User: What is the target?

Advisor: A putative addiction module antidote protein from Pseudomonadota, possibly one domain of it. The site is mostly helical.

User: I have an antibody Fv against it.

Target: MVKISELKRFDMADHLDSEEAIADYLSMILEEDDPEAFIQALGTVARARSMKEIAEKTGLNRESLYKALSGDSSPRYETIAKVVGALGLKIAIVPQTVH

Starting Fv: VH: EVQLVQSGAEVKKPGASVKVSCKASGYDFTDYDMYWVRQAPGQGLEWIGEIDPDVAYTNFNEKFKSRATLTVDTSTSTAYLELSSLRSEDTAVYYCARMYNDAYWGQGTLVTVSS VL: DIQMTQSPSSLSASVGDRVTITCKASQNVFFWLAWFQQKPGKAPKGLIRSASTLESGVPSRFSGSGSGTDFTLTISSLQPEDFATYYCQQQETNYFTFGQGTKVEIK

Predicted structure:
């Protein structure tokens, strides 16, 4: 019989393992309208999670991923979308507020 | 359990090279980057570089880029740091580490450079 | 490069004291900030990752807070085993920089 106290073992959400925290981080950078900063931020998240895992999920060559996410490149949107998807995230288009 | 076990202390003369080993266990060695950090006596921590053990991709602190070499042997789950053209200011404890998620550090390797 | 500045450089405290150490980044590192503990002759040990997430096996008297450029490590009730040097580290870039360290000594 499993006691309630054993079921309450707290598994605290980790910023690196939290899809919400990563989405907030990336969204804050996107608001700055700086494509190079966004690519660098994707690189930071990919290194923190696993560059190997991202390459496997996207089907991209690992060396190509390092180059694409260096911040000194201009990767195609297809590459960006694959990386975002591999992180368990989506890019959404929302209307800007109209006054 | 994740463990990083490093090679023993080294004494070197200026101009020589040193190679420090770091043997990993308790996880899939190729799944995570290996980081190298050093600490001079009485000083803080200084990042040297990183290596992806699966494809040997490396990234260095510019200070060390011309003198440091990072390699791996995946068959023994061992990472290596080689530092050439040693100077007395390279006297430090050298650490290997896994970072992000929970951090894991080797026990350190003292490298002493004296004339 | 992003510079990390810790305050204070050292402090003296008694067992049971609340200890606060600050870390300031020269530019925004968001939540990409880690805290480490190091005892003399030992390797650093991870305490806090992602600014506020406690690493496995770290006592709950340790907590981290802050984001952006200003971060705090707090020890709510200092224990004898907590006398050590503490370092912050930014992990936002593809290079790492550490604070200079804060030595916590017994009063």

How should I read the results?

Advisor: All structures and binding effects here are predicted, not measured in a laboratory. Numbering is sequential along each chain. Antibody residues are marked heavy or light; the rest are the target's. Each step is compared with the baseline, the best design so far.

User: What about heavy tyrosine 100 to proline? That CDR-H3 residue rests against Ala48.

Advisor: Predicted affinity barely moves, so the baseline stays. Proline makes no lasting contact, and heavy Thr30 loses its hydrogen bond to Lys52, while light Trp32 gains Ile22. The tyrosine seems dispensable here.

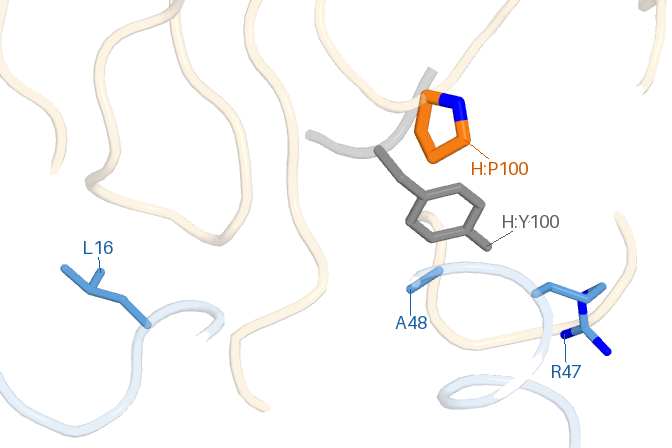
Heavy tyrosine 100 to proline near Leu16, Arg47 and Ala48, with the old side chain gray, the new orange and the target blue. Here and below, any dashes link polar atoms that lie close in one sampled model; the text follows the consensus of the predictions, so the two can differ.

User: Take heavy aspartate 33 to tyrosine, aspartate 54 to glutamate and valine 55 to isoleucine, with light tryptophan 32 to phenylalanine.

Advisor: Heavy Asp33 grazes Tyr66, heavy Asp54 and Val55 meet Arg62, and light Trp32 covers Leu16, Tyr25, Thr44, Val45 and Ala48. The combination ranks lower. Its placement is uncertain, leaving the cause unclear.

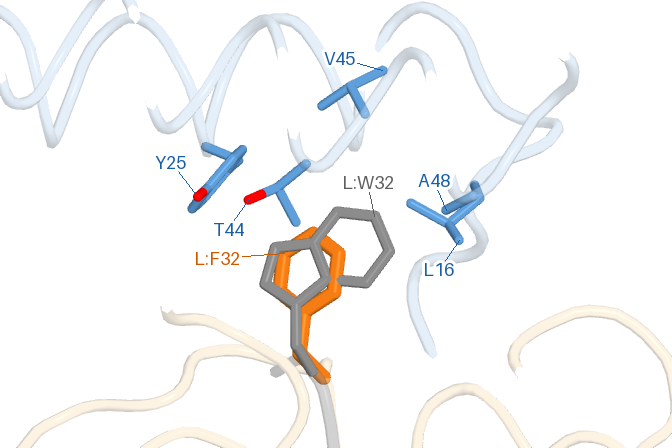
Light tryptophan 32 to phenylalanine among Leu16, Tyr25, Thr44, Val45 and Ala48.

User: And heavy methionine 99 to tyrosine, where the methionine has no stable contact?

Advisor: Computed binding goes down, with no reliable pose. Perhaps CDR-H3 cannot accommodate the ring in this setting.

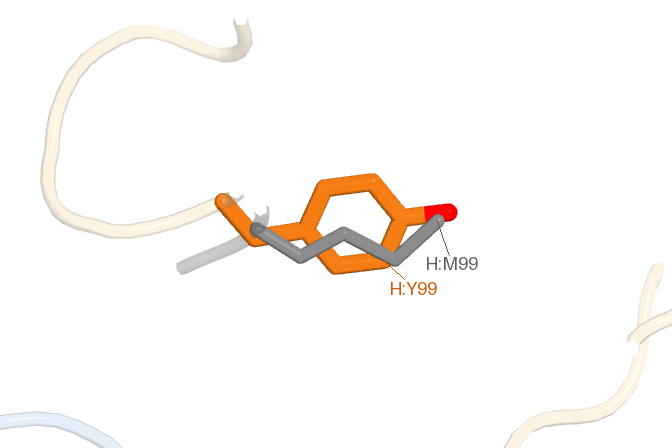
Heavy methionine 99 to tyrosine, overlaid on the earlier pose, with no target residue close enough to draw.

User: Suppose we combine heavy aspartate 31 to glutamate, heavy tyrosine 100 to phenylalanine and light arginine 49 to asparagine.

Advisor: The originals respectively form a salt bridge with Lys52, touch Ala48 and brush Leu16. This is expected to hurt. The heavy mutations are conservative, but no trustworthy structure emerges to explain the loss.

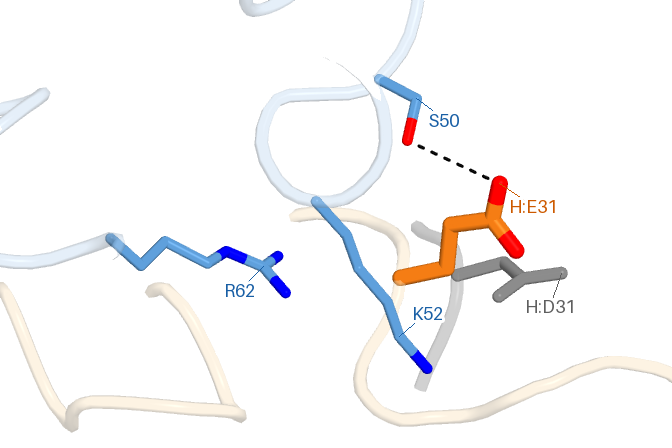
Heavy aspartate 31 to glutamate beside Ser50, Lys52 and Arg62.

User: How about heavy aspartate 31 to tyrosine and tyrosine 100 to arginine, plus light phenylalanine 30 to isoleucine?

Advisor: Besides those Lys52 and Ala48 contacts, this involves light Phe30, which lies on Tyr25, Met28 and Ile29. Predicted affinity decreases sharply. The pose is unresolved, though losing a charge pair and an aromatic face could both matter.

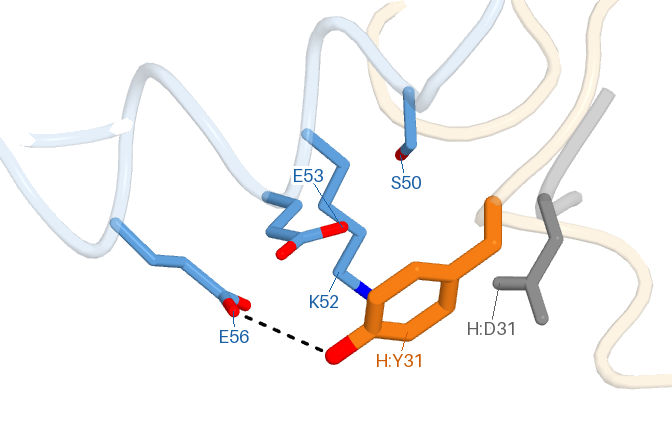
Heavy aspartate 31 to tyrosine near Ser50, Lys52, Glu53 and Glu56.

User: Consider heavy glutamate 50 to glutamine and tyrosine 100 to histidine, with light phenylalanine 31 to aspartate and glutamate 92 to leucine.

Advisor: Heavy Glu50 skims Arg47, and heavy Tyr100 meets Ala48. Light Phe31 contacts His15 and Tyr25, while light Glu92 hydrogen-bonds to Tyr25 and, through a backbone link, Thr44. The variant ranks far lower, without a dependable pose. Swapping greasy and charged groups around Tyr25 may be responsible.

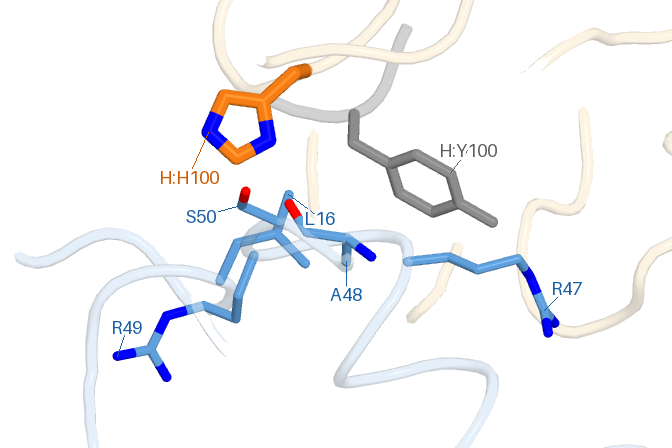
Heavy tyrosine 100 to histidine, overlaid on the earlier pose near Leu16, Arg47 and Ala48.

User: What of heavy aspartate 54 to glutamate, methionine 99 to tyrosine, tyrosine 100 to proline and alanine 103 to aspartate?

Advisor: Heavy Asp54 pairs with Arg62 and heavy Tyr100 touches Ala48; the others hold no contact. Predicted affinity increases, making this the baseline. In a shifted pose, heavy Glu54 keeps the salt bridge, heavy Tyr99 lies against Arg47 and Ala48, and heavy Pro100 meets Ala48. Heavy Asp103 stays unengaged. Neither the tyrosine nor the proline helps alone, so they may cooperate, though the other mutations could contribute.

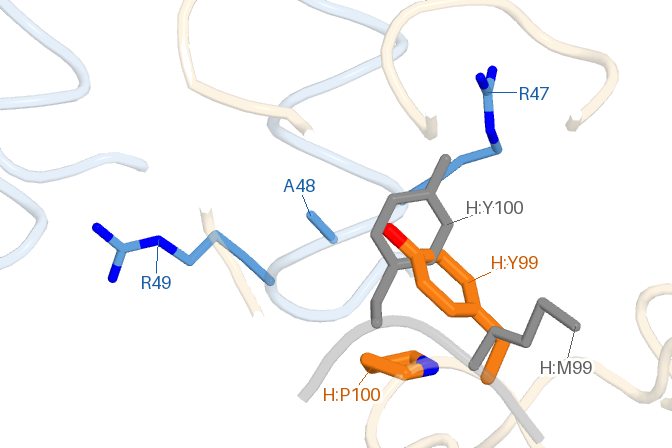
Heavy tyrosine 100 to proline and methionine 99 to tyrosine near Arg47, Ala48 and Arg49, with the old binder overlaid on the new pose.

User: Now heavy threonine 30 to alanine, aspartate 52 to serine and tyrosine 99 to phenylalanine?

Advisor: Heavy Thr30 has a backbone hydrogen bond with Arg62, heavy Asp52 bonds to Arg62 and Tyr66, and heavy Tyr99 spans Arg47 and Ala48. The design is predicted to bind worse. The pose moves: heavy Ala30 keeps the backbone bond, but heavy Ser52 merely leans on Tyr66 and heavy Phe99 loses Ala48. The missing Arg62 salt bridge is a plausible cause.

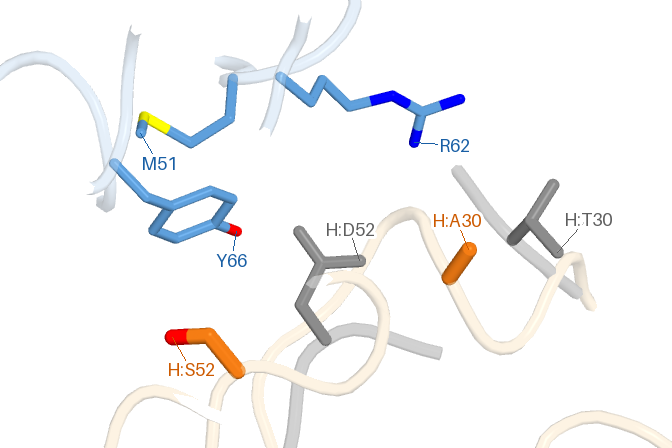
Heavy aspartate 52 to serine and threonine 30 to alanine near Met51, Arg62 and Tyr66.

User: Does heavy alanine 56 to glycine matter? The alanine has no regular target partner.

Advisor: Computed binding is essentially unchanged, and the baseline stands. Glycine has no partner either, suggesting this CDR-H2 methyl contributes little.

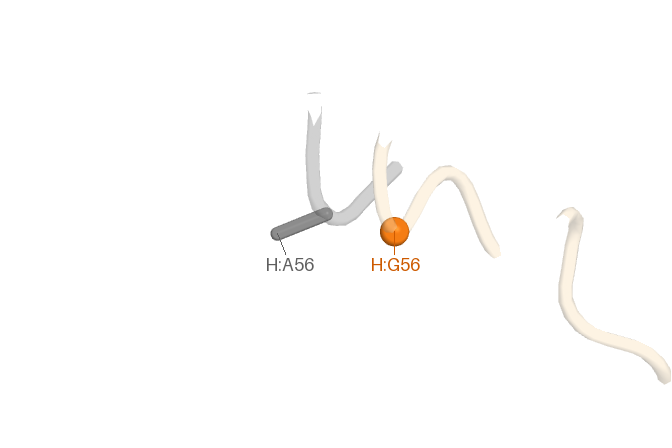
Heavy alanine 56 to glycine, with no target residue within drawing range.

User: And heavy aspartate 33 to leucine? The CDR-H1 aspartate only grazes Arg47 and Tyr66.

Advisor: Computed binding goes up greatly, and this becomes the baseline. Leucine settles against Arg47, although heavy Glu54 loses its Arg62 salt bridge. Arginine has a hydrocarbon stem beneath its charge, which probably suits leucine better than a poorly paired acid.

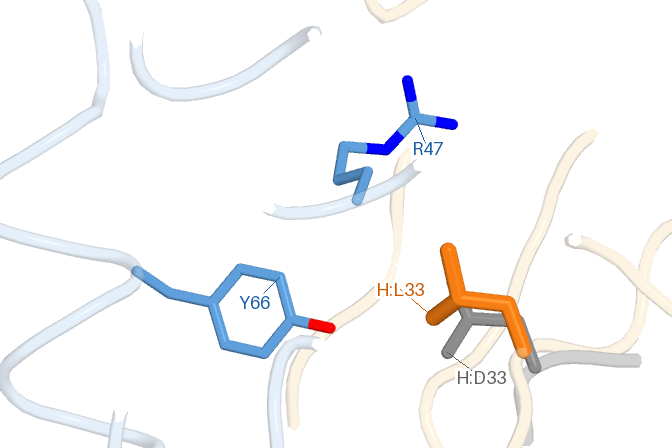
Heavy aspartate 33 to leucine beside Arg47 and Tyr66.

User: What happens with light tryptophan 32 to phenylalanine, asparagine 94 to leucine and tyrosine 95 to proline?

Advisor: Light Trp32 now covers Ile22, Tyr25, Thr44, Val45 and Ala48; light Asn94 brushes Arg47, and light Tyr95 holds no contact. The set ranks higher and is carried forward. Light Phe32 fits against Leu16, Tyr25 and Thr44, light Leu94 reaches Arg47, and light Pro95 remains unengaged. Light Phe31 trades Ile22 for His15 and Leu16, and light Ser50 hydrogen-bonds to Asp14. More nonpolar cover for Arg47 may help, but no mutation is isolated.

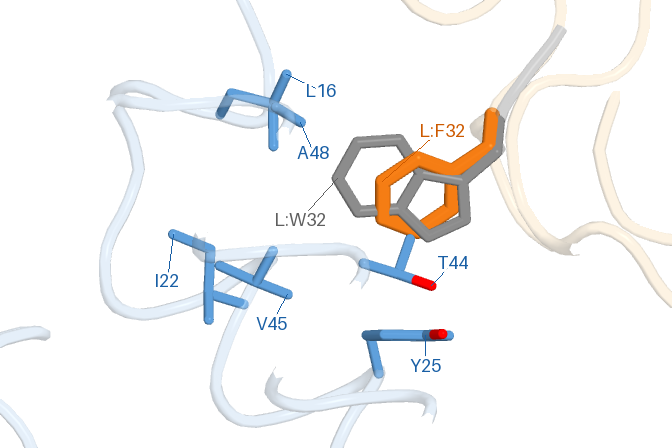
Light tryptophan 32 to phenylalanine amid Leu16, Ile22, Tyr25, Thr44, Val45 and Ala48.

User: Take light phenylalanine 30 to tyrosine, over Tyr25, Met28 and Ile29.

Advisor: It ranks about level, so phenylalanine stays. Tyrosine touches the same residues, suggesting the ring does the work and the hydroxyl adds little.

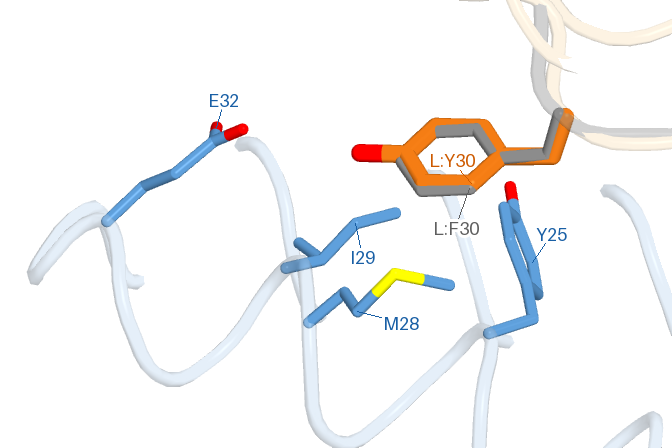
Light phenylalanine 30 to tyrosine by Tyr25, Met28, Ile29 and Glu32.

User: How about heavy leucine 33 to asparagine and proline 100 to tyrosine, with light phenylalanine 32 to tryptophan and leucine 94 to glycine?

Advisor: Both leucines contact Arg47, heavy Pro100 meets Ala48, and light Phe32 touches Leu16, Tyr25 and Thr44. Predicted affinity decreases steeply. Neither leucine's replacement holds Arg47. Heavy Tyr100 and light Trp32 reach Ala48, but heavy Tyr99 loses it, and light Arg49 loses a salt bridge to Asp14. Uncovering Arg47 likely contributes.

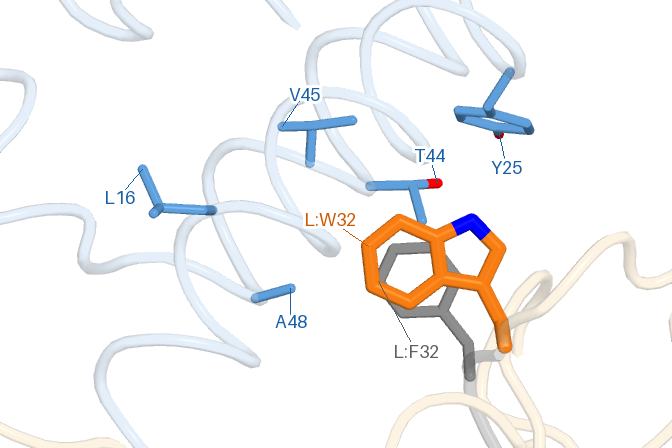
Light phenylalanine 32 to tryptophan among Leu16, Tyr25, Thr44, Val45 and Ala48.

User: Suppose we make heavy aspartate 31 to leucine and tyrosine 57 to proline, plus light leucine 94 to threonine and phenylalanine 96 to leucine.

Advisor: Heavy Asp31 pairs with Lys52, heavy Tyr57 lies on Tyr66, light Leu94 covers Arg47, and light Phe96 skims it. This is expected to hurt badly. No pose is credible, but leucine cannot pair with lysine's charge, and proline may distort CDR-H2.

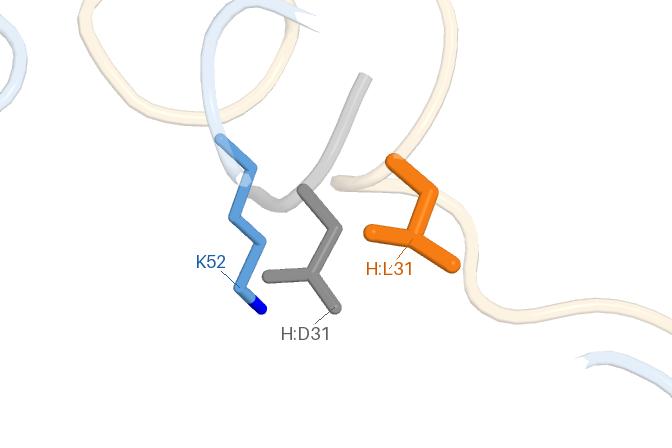
Heavy aspartate 31 to leucine beside Lys52.

User: And heavy tyrosine 57 to leucine, with light phenylalanine 32 to leucine, serine 50 to proline and glutamate 92 to aspartate?

Advisor: Heavy Tyr57 meets Tyr66, light Ser50 engages Asp14 and His15, and light Phe32 and Glu92 both contact Tyr25 and Thr44. Computed binding goes down heavily, and the placement is doubtful. Lost rings, a missing hydroxyl or a shorter acid could each be responsible.

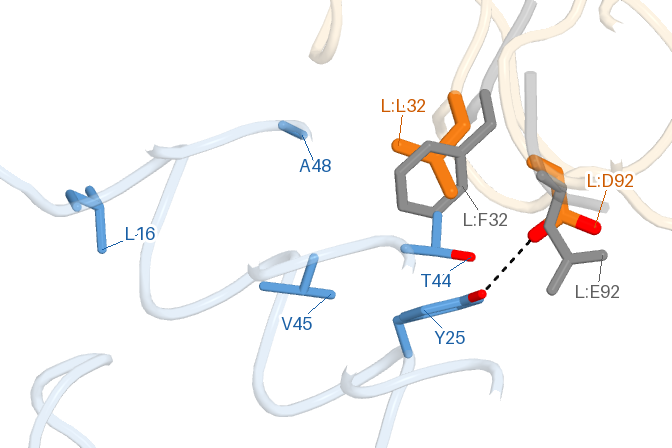
Light phenylalanine 32 to leucine and glutamate 92 to aspartate near Leu16, Tyr25 and Thr44.

User: What about heavy proline 100 to leucine, against Ala48?

Advisor: It is predicted to bind far worse. Leucine still touches Ala48, but heavy Tyr99 no longer does, and light Thr53 loses Asp14. Proline's constrained backbone may position the neighboring tyrosine, which would explain why it adds nothing beside heavy Met99.

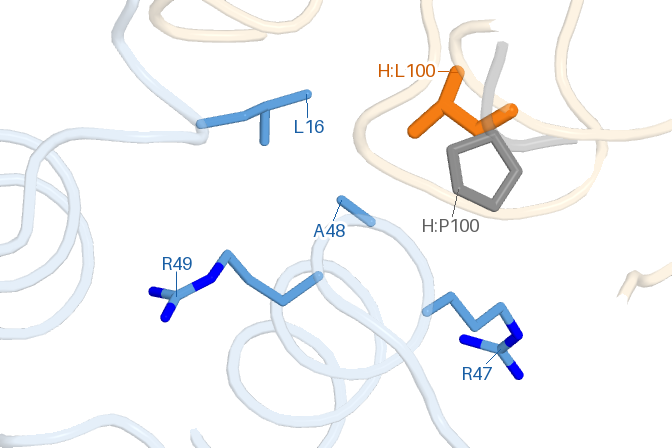
Heavy proline 100 to leucine near Leu16, Arg47, Ala48 and Arg49.

User: Which design is best overall?

Advisor: The one with heavy Leu33, Glu54, Tyr99, Pro100 and Asp103 and light Phe32, Leu94 and Pro95. It ranks far higher than the start, with a confidently predicted interface.

Final Fv: VH: EVQLVQSGAEVKKPGASVKVSCKASGYDFTDYLMYWVRQAPGQGLEWIGEIDPEVAYTNFNEKFKSRATLTVDTSTSTAYLELSSLRSEDTAVYYCARYPNDDYWGQGTLVTVSS VL: DIQMTQSPSSLSASVGDRVTITCKASQNVFFFLAWFQQKPGKAPKGLIRSASTLESGVPSRFSGSGSGTDFTLTISSLQPEDFATYYCQQQETLPFTFGQGTKVEIK

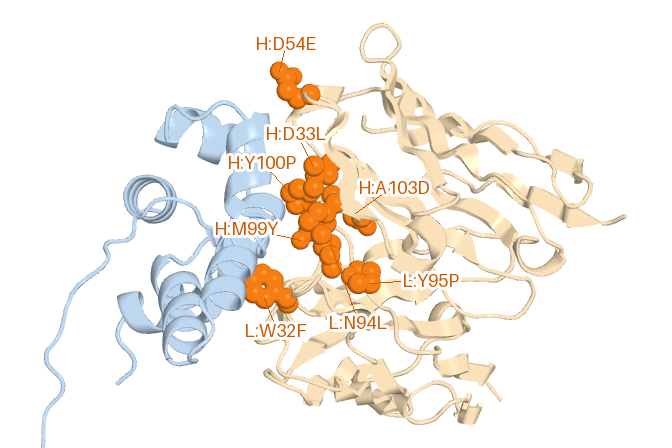
The final complex, with the target pale blue, the binder pale orange and changed side chains as orange spheres.

User: So what does this target want?

Advisor: The predictions favor nonpolar cover for Arg47, most clearly from heavy Leu33, joined by light Leu94 and heavy Tyr99, while heavy Glu50 pairs with its charge. At Ala48, they favor heavy Tyr99 together with Pro100.

Aromatic rings at light 30, 31 and 32 cover the patch around Leu16, Tyr25, Met28 and Ile29, and heavy Tyr57 meets Tyr66. Acids at heavy 31 and 52 pair with Lys52 and Arg62, light Glu92 bonds to Tyr25, and light Arg49 and Ser50 hold Asp14.

The predictions argue against replacing heavy Pro100 once heavy Tyr99 is present. They also discourage stripping those rings and acids or exposing Arg47, though that evidence comes from combined mutations.